Student: The target is a SET domain-containing protein from Agaricomycetes.

Target sequence: MSGSRSTNSRSLRTDKHTNSLLPIPSSSRNRRVPSRWPRDVTFLAALQYSPSIPHDVLALLRGTGSTRSSATANAGSRANVTSPTPVAIRLIDSPSHPAHGQMGLFANKKIPPHTHIIDYLGEVHTDDRPKSNYDLSLYRSQDGLINVGIDASCMGNEARFVNDYRGIKAKPNAMFKDSTISSQGELGMAVWSGCQAISKGEEILVSYGKSWWNARH

Starting minibinder: MSIEDKRIKHLFKNAVIRLLEDAEWSLDSTKDYINKAEEIIKALKEDGSKNAKKLEKIAKKWLKILKKSLKEGKPYEKEYKEIIKEIDKV

A model of the two together, with the target as the first chain:
């Protein structure tokens, strides 16, 4: 079914919306911790790879050193972004919204159609995470023995707050895409706008499919 | 199969799976997947390996189905499932 985070009262409902107390360098151009960021989630600027990932799997995931076909083979490849993202997180206070009382992801400026919005960051792992509501499927080996997820339950970025469109609007205005997410060609997933621009202040909504979640059977 | 072949195969297969799971399939969504298929074909041509050539034939078949779907305004779910099976054989 679609991702459980969009349709029920999982851990998103229990997130406390307290500010993270991170130092903010006064002269830095680095991404700052977003406003309203929860205290119990570490904010990430890049994927964090579990140290338990086997080296051969890590090499496949990261593309270590270069994308030999950086012009072509990593369709949708993107450099790591250091500029501000076009999003903000906000509390959902509409009673009719299925995620009422939780955070949502909103455009903080107009987003053109067919445009990269934000990468989905989290902990890259190979172990089972059956209690996570934020564990997206990144890669599965052909023999089924290696299953890789991006788990944003304890660490991630604003993308962890994107909601499913159902019960909110007639259709989604964005979609997840598998792609490469850095100049190194790291395998990842990102949120992209669809065929219509997304207006400033509009909630970003996707259609979660079963295969997006790293749910194990 | 090389690491690069595995990565392109993964991106290709998942693009087809995401298409099948798109609950709001529309003609505009089909255009997005046509663009993705063209990107995948380009990457496979530049790879040029034996496996990449096999995958390129499958991706061109997928692209033809996508273009037919756009022209006729209807989904081709069964044909996309067959594309996934063909990818898995490589």
């Amino acid at each position: 079914m679609s991702g459980s985070r969009s349709t029920n009262s999982r851990s998103l409902r229990t997130d406390k919306h307290t500010n993270s107390l991170l130092p903010i360098p006064s002269s830095s151009r680095n991404r700052r911790v977003p406003s309203r960021w929860p205290r119990d989630v570490t904010f990430l600027a890049a994927l964090q790879y579990s140290p338990s990932i086997p080296h051969d799997v890590l090499a496949l995931l990261r593309g270590t050193g270069s994308t030999r076909s950086s012009a072509t083979a990593n369709a949708g490849s993107r450099a790591n972004v250091t500029s501000p993202t076009p999003v903000a997180i906000r509390l959902i206070d509409s009673p009719s919204h299925p995620a009422h009382g939780q955070m949502g992801l909103f455009a903080n400026k107009k987003i053109p159609p067919h445009t990269h919005i934000i990468d989905y960051l989290g902990e890259v792992h190979t172990d089972d995470r059956p209690k996570s509501n934020y564990d997206l499927s990144l890669y599965r080996s052909q023999d089924g023995l290696i299953n890789v997820g991006i788990d944003a339950s304890c660490m991630g970025n604003e993308a962890r707050f994107v909601n499913d469109y159902r019960g909110i609007k007639a259709k989604p205005n964005a979609m997840f895409k598998d792609s490469t997410i850095s100049s190194q060609g790291e395998l990842g997933m990102a949120v992209w706008s669809g065929c219509q621009a997304i207006s400033k202040g509009e909630e970003i909504l996707v259609s979660y499919g079963k295969s997006w979640w790293n749910a194990r059977h | 199969m090389s690491i690069e072949d595995k990565r392109i195969k993964h991106l290709f297969k998942n693009a087809v799976i995401r298409l099948l799971e798109d609950a709001e399939w529309s003609l505009d969504s089909t255009k997005d997947y046509i663009n993705k298929a063209e990107e995948i074909i380009k990457a496979l041509k530049e790879d040029g390996s034996k496996n990449a050539k096999k995958l390129e034939k499958i991706a061109k078949k997928w692209l033809k189905i996508l273009k037919k779907s756009l022209k006729e305004g209807k989904p081709y779910e069964k044909e996309y499932k067959e594309i996934i099976k063909e990818i898995d054989k490589v």

The structures and binding effects discussed here, however plausible, are computed rather than measured.

What does changing binder Glu24 to Leu do to target engagement?

Tutor: It probably weakens it. In the binder loop after helix 1, Glu24 grazes target Lys171, whereas Leu rests on target Pro172 and the binder shifts. An acid may suit the nearby lysine better.

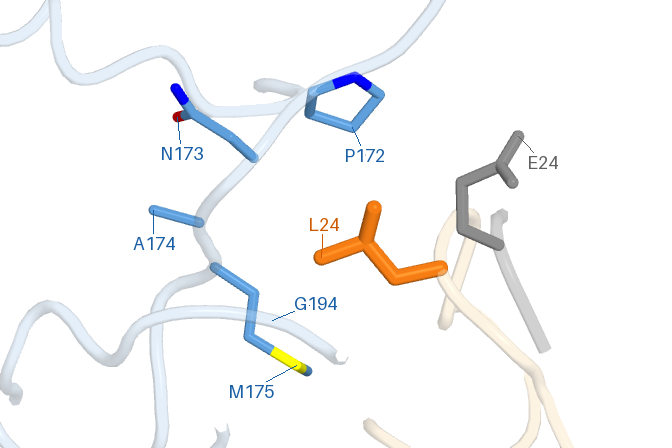
Glu24 to Leu near target Pro172 and Met175, with the old side chain overlaid in gray, the new one orange and target residues blue. Here and below, any dashes link polar atoms that lie close in one sampled model; the text follows the consensus of the predictions, so the two can differ.

Student: Would Ala23 to Met help or hurt the interaction?

Tutor: It is predicted to hurt badly. Ala23, in the same loop, has no lasting target contact, and with Met the binder cannot be placed reliably. Perhaps the loop lacks room for it.

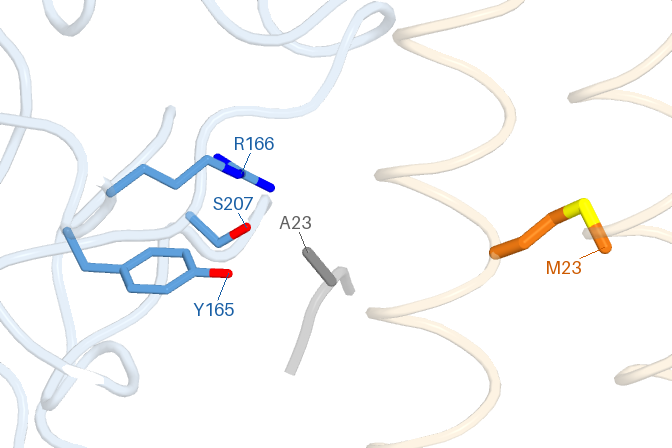
Ala23 to Met, overlaid on the parent's pose, with target Tyr165, Arg166 and Ser207.

Student: Does Ile8 to Lys bring stronger binding than the parent's?

Tutor: No, predicted binding weakens sharply. Ile8, in helix 1, makes no steady contact with the target, yet Lys leaves the binding mode uncertain. A charge may disturb the binder's own packing.

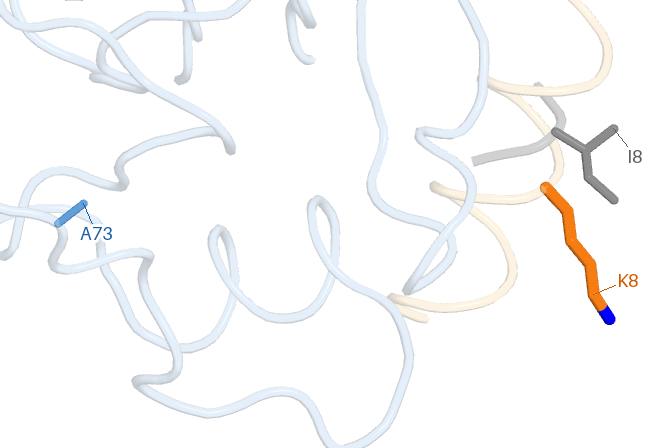
Ile8 to Lys, with target Ala73.

Student: Does His10 to Trp improve binding?

Tutor: No, modelled binding gets worse. His10, in helix 1, hydrogen-bonds to the backbone of target Leu138 and lies against target Tyr139. Trp touches both but loses that bond, and binder Glu21 loses its hydrogen bonds to target Ser211. The smaller, polar ring seems to fit better.

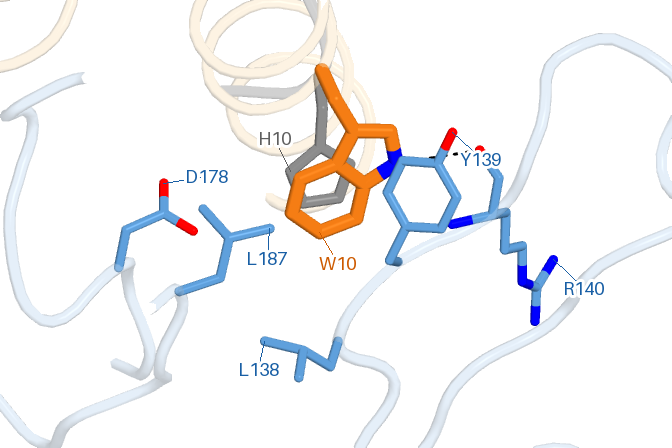
His10 to Trp, with target Leu138, Tyr139 and Asp178.

Student: Would a variant with Ile8 to Asp and Ala43 to Leu bind better or worse than the parent?

Tutor: Far worse, by prediction. Neither Ile8 nor Ala43, in helix 2, holds the target steadily, and no reliable complex emerges. Charge at position 8 is again a suspect, but the two changes cannot be separated.

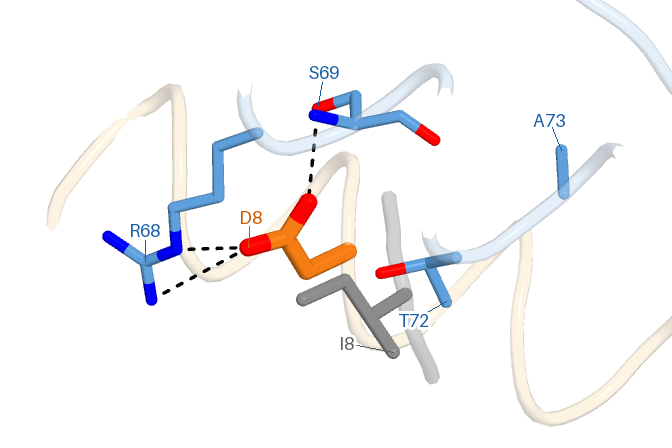
Ile8 to Asp, with target Arg68, Ser69, Thr72 and Ala73.

Student: Is binding lost with Asp88 to Asn?

Tutor: No, it is predicted to be preserved. Both versions of this helix 4 residue hydrogen-bond to target Gln142 through their backbone, so the charge appears dispensable.

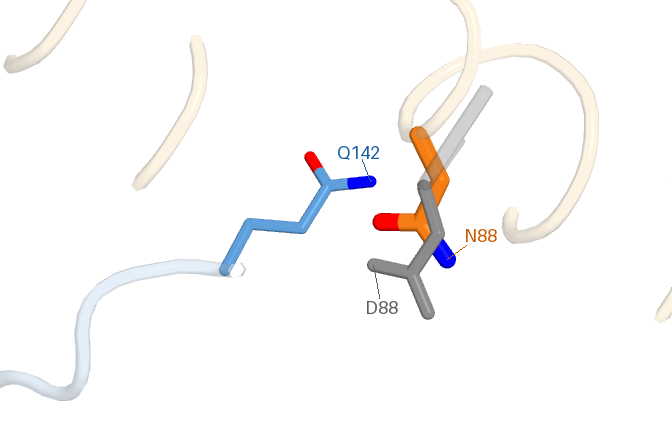
Asp88 to Asn, with target Gln142.

Student: What do you predict for Asp88 to Glu?

Tutor: Probably no change in engagement. The binder moves, but the backbone bond to target Gln142 survives with the longer side chain too.

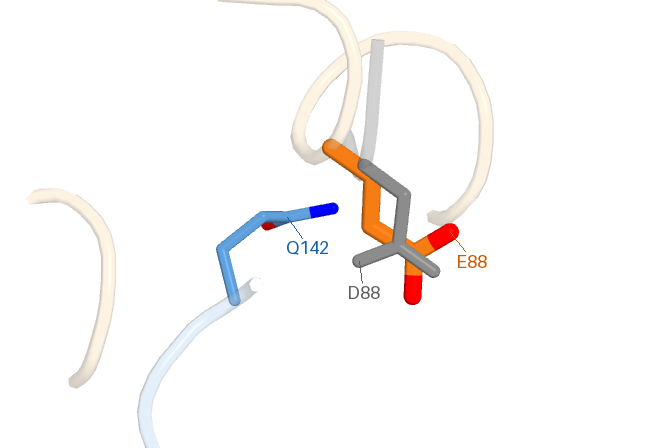
Asp88 to Glu, with target Gln142.

Student: Would Ile17 to Met help or hurt?

Tutor: Neither, really, in the predictions. Both side chains only brush target Ser211 from helix 1, so there is presumably little packing to gain or lose.

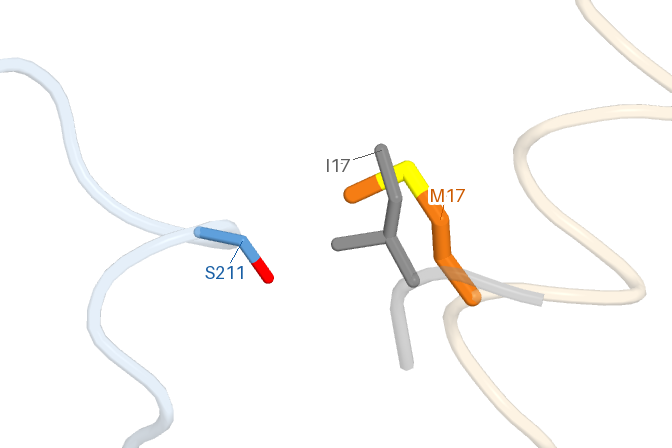
Ile17 to Met, with target Ser211.

Student: Do Lys6 to Glu and Leu11 to Ile together strengthen binding?

Tutor: No, computed binding weakens. In helix 1, Glu6 keeps the contact with target Leu60 and adds a hydrogen bond to target Tyr139. The beta-branched Ile11 stays on target Leu187 but trades target Asp178 and Ser179 for Ile181. That altered fit may be costly, though neither change is tested alone.

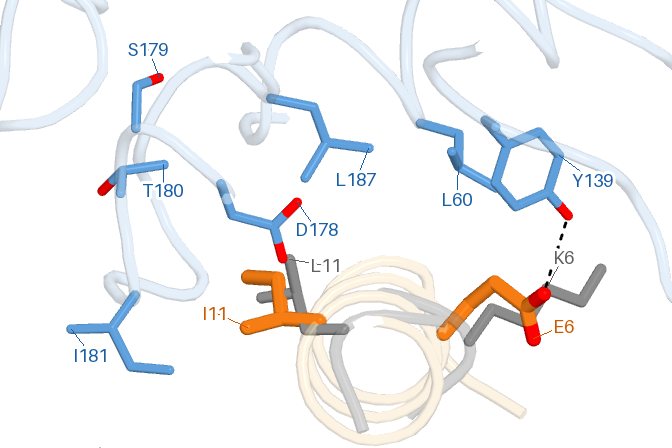
Lys6 to Glu and Leu11 to Ile, with target Leu60, Tyr139, Ile181 and Leu187.

Student: Does Arg18 to Asp improve binding?

Tutor: No, it makes predicted binding much worse. From helix 1, Arg18 forms a salt bridge with target Asp178, hydrogen-bonds to target Ser211 and leans on target Trp212. With Asp, there is no dependable pose. In this parent, a short acid may lose those partners and be repelled by Asp178.

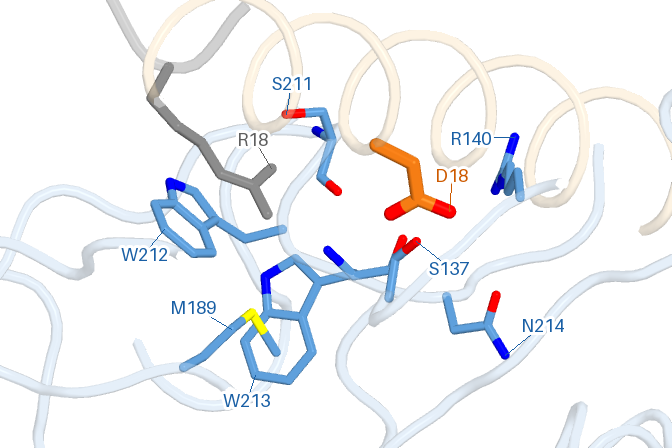
Arg18 to Asp, overlaid on the parent's pose, with target Arg140, Ser211 and Trp212.

Student: Would the Asp32 to Phe variant bind better or worse than the parent?

Tutor: Better, as modelled. Asp32, in helix 2, hardly reaches target Met175, whereas Phe settles against target His114 and Trp192, whose rings plausibly suit an aromatic partner. The binder shifts, bringing its Arg18 to target Lys177 and the backbone of target Phe176. This variant becomes the parent.

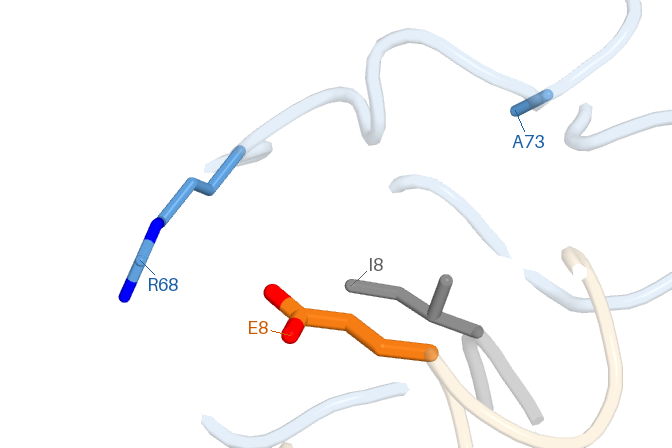
Asp32 to Phe.

Student: Is binding lost with Ile8 to Glu?

Tutor: That variant belongs before the Phe32 change and is compared with the starting design: predicted binding declines steeply. Like Lys, Glu replaces a nonpolar residue that has no steady target contact and leaves no trustworthy pose. Either charge is unfavorable, which suggests a need for a nonpolar side chain there.

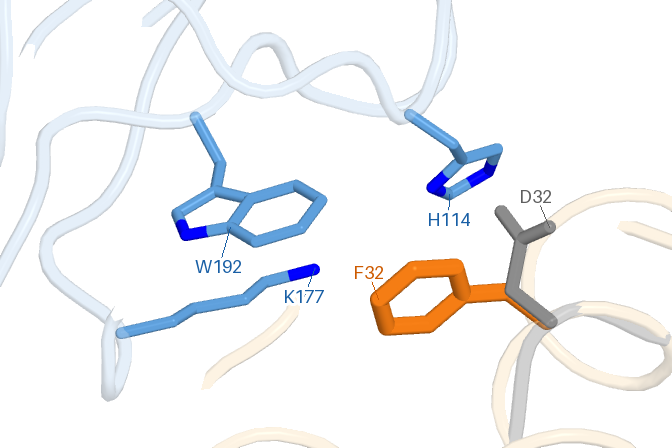
Asp32 to Phe, with the old binder overlaid on the new pose beside target His114, Lys177 and Trp192.

Student: On the Phe32 parent, what should Arg18 to Tyr do to engagement?

Tutor: Probably make it much stronger. Like Arg, Tyr lies against target Met175 and Lys177. It gives up the backbone bond to target Phe176, but packs against target Asp178 and hydrogen-bonds to both its backbone and side chain. A ring tipped with a hydroxyl seems well matched to this strand. Tyr18 is carried forward.

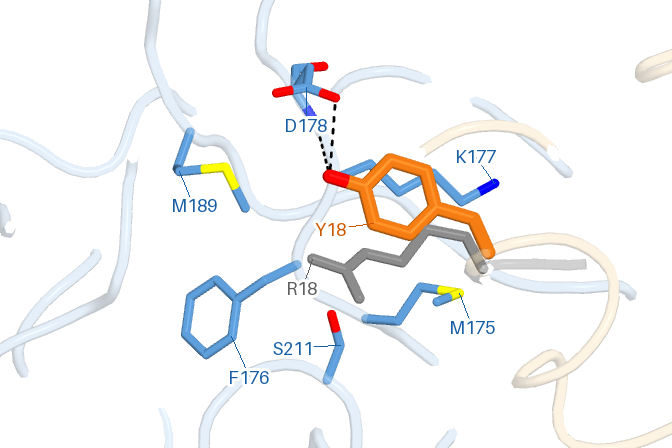
Arg18 to Tyr, with target Met175, Phe176, Lys177 and Asp178.

Student: Would Glu21 to Ala with Ser29 to Asp help or hurt?

Tutor: The pair is expected to hurt. Binder position 21 moves from target Ser211 to Trp212, while Asp29 contacts target His114 and bonds to it in place of serine's backbone. The binder's loop also loses contacts with target Pro172 and Gln196. That may be the cost, but either change could be responsible.

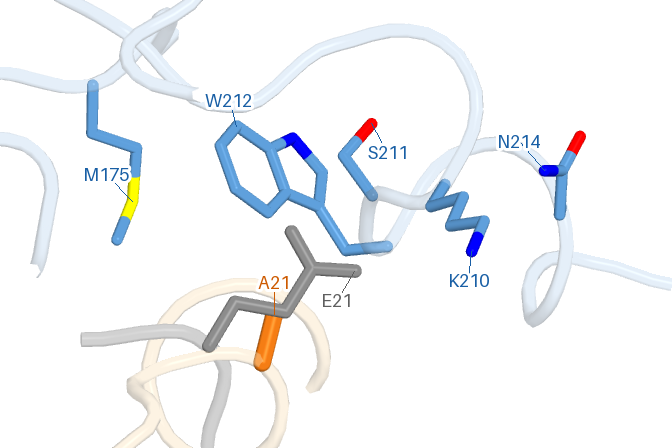
Glu21 to Ala, with target Ser211 and Trp212.

Student: Does Lys6 to Ile bring about stronger binding?

Tutor: No, predicted binding matches the parent's. Ile keeps the contact with target Leu60 and adds target Tyr139, without evident benefit. Lysine's hydrocarbon stem may already suffice, and Lys6 stays.

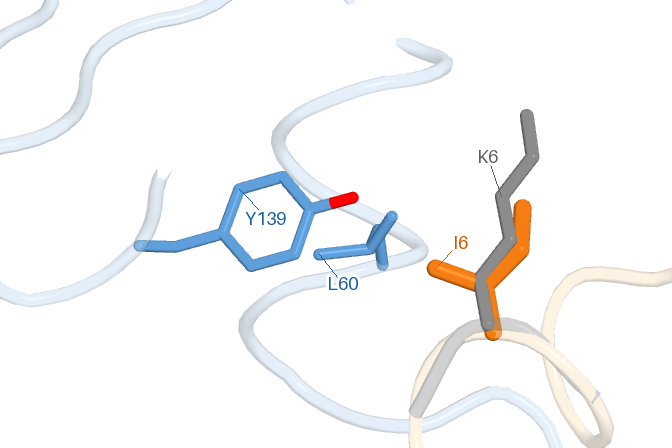
Lys6 to Ile, with target Leu60 and Tyr139.

Student: Does Pro75 to Asn improve binding?

Tutor: No, computed binding is far worse. Pro75 sits in a binder loop without steady target contact, and the Asn variant cannot be positioned with confidence. Contacts do not explain this; proline's rigidity may support the fold.

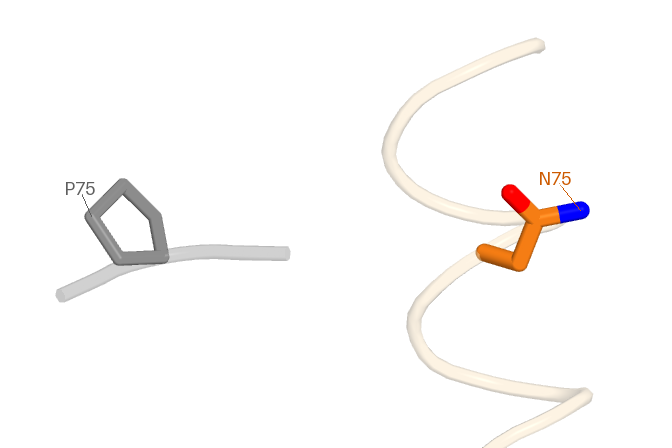
Pro75 to Asn, overlaid on the parent's pose, with no target residue near enough to draw.

Student: Would Ile8 to Met with Asp47 to Ile bind better or worse?

Tutor: Better, the predictions say. In this parent Ile8 touches target Ser183, as does Met. Ile47, in helix 2, joins it there, where Asp had no steady contact, and binder Ile40 reaches target Ile181. Broader nonpolar packing on this target loop may help, though neither change earns the credit alone. Both are carried forward.

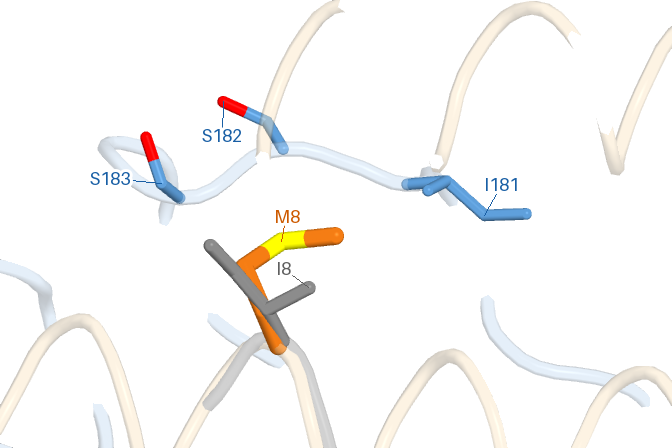
Ile8 to Met, with target Ile181, Ser182 and Ser183.

Student: Is binding lost with Tyr18 to Asp?

Tutor: No, modelled binding is about the same. Asp loses the hydrogen bonds to target Asp178 but still touches target Met175 and Lys177, and gains a salt bridge with target Arg216. That bridge and the interface added since the start may explain why Asp is tolerated now. Tyr18 stays.

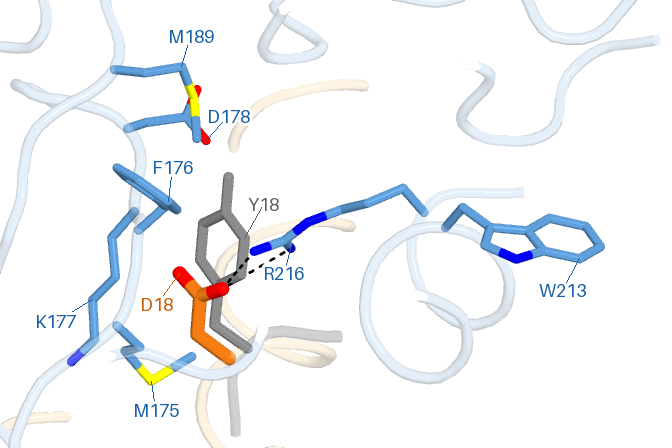
Tyr18 to Asp, with target Met175, Lys177, Asp178 and Arg216.

Student: Which design is best overall?

Tutor: The one combining Ile8 to Met, Arg18 to Tyr, Asp32 to Phe and Asp47 to Ile. It is predicted to bind far better than the start, with a confidently modelled interface.

Its sequence: MSIEDKRMKHLFKNAVIYLLEDAEWSLDSTKFYINKAEEIIKALKEIGSKNAKKLEKIAKKWLKILKKSLKEGKPYEKEYKEIIKEIDKV

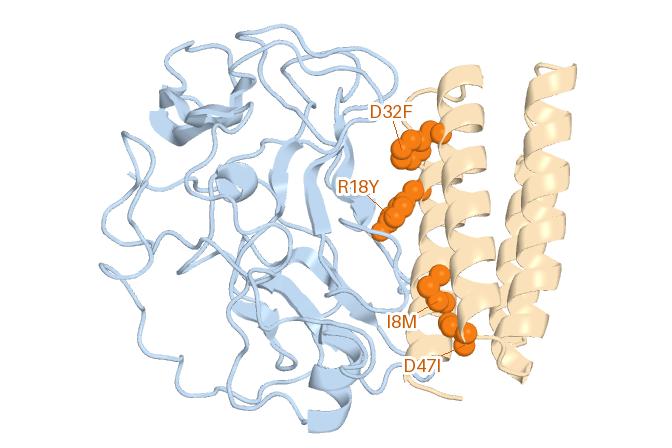
The final complex, with the target pale blue, the binder pale orange and side chains that differ from the start as orange spheres.

Student: What does this target want from a binder?

Tutor: Along helix 1, the predictions favor His10 bonding to the backbone of target Leu138, and Tyr18 packing on target Met175 and Lys177 while bonding to Asp178. The best design also keeps Arg7 for hydrogen bonds to the target backbone, Leu11 against target Leu187, and Asn14 bonded to target Asp178. Beyond that helix, they favor an acidic Glu24 near target Lys171, an aromatic Phe32 on target His114 and Trp192, and the nonpolar pair Met8 and Ile47 at target Ser183.

Binder positions 6, 17 and 88 tolerate the single changes tried. The predictions argue against charge at position 8, Trp at 10, Met at 23 and Asn in place of Pro75. Asp at 18 is risky, apparently tolerated only when the surrounding interface supports it.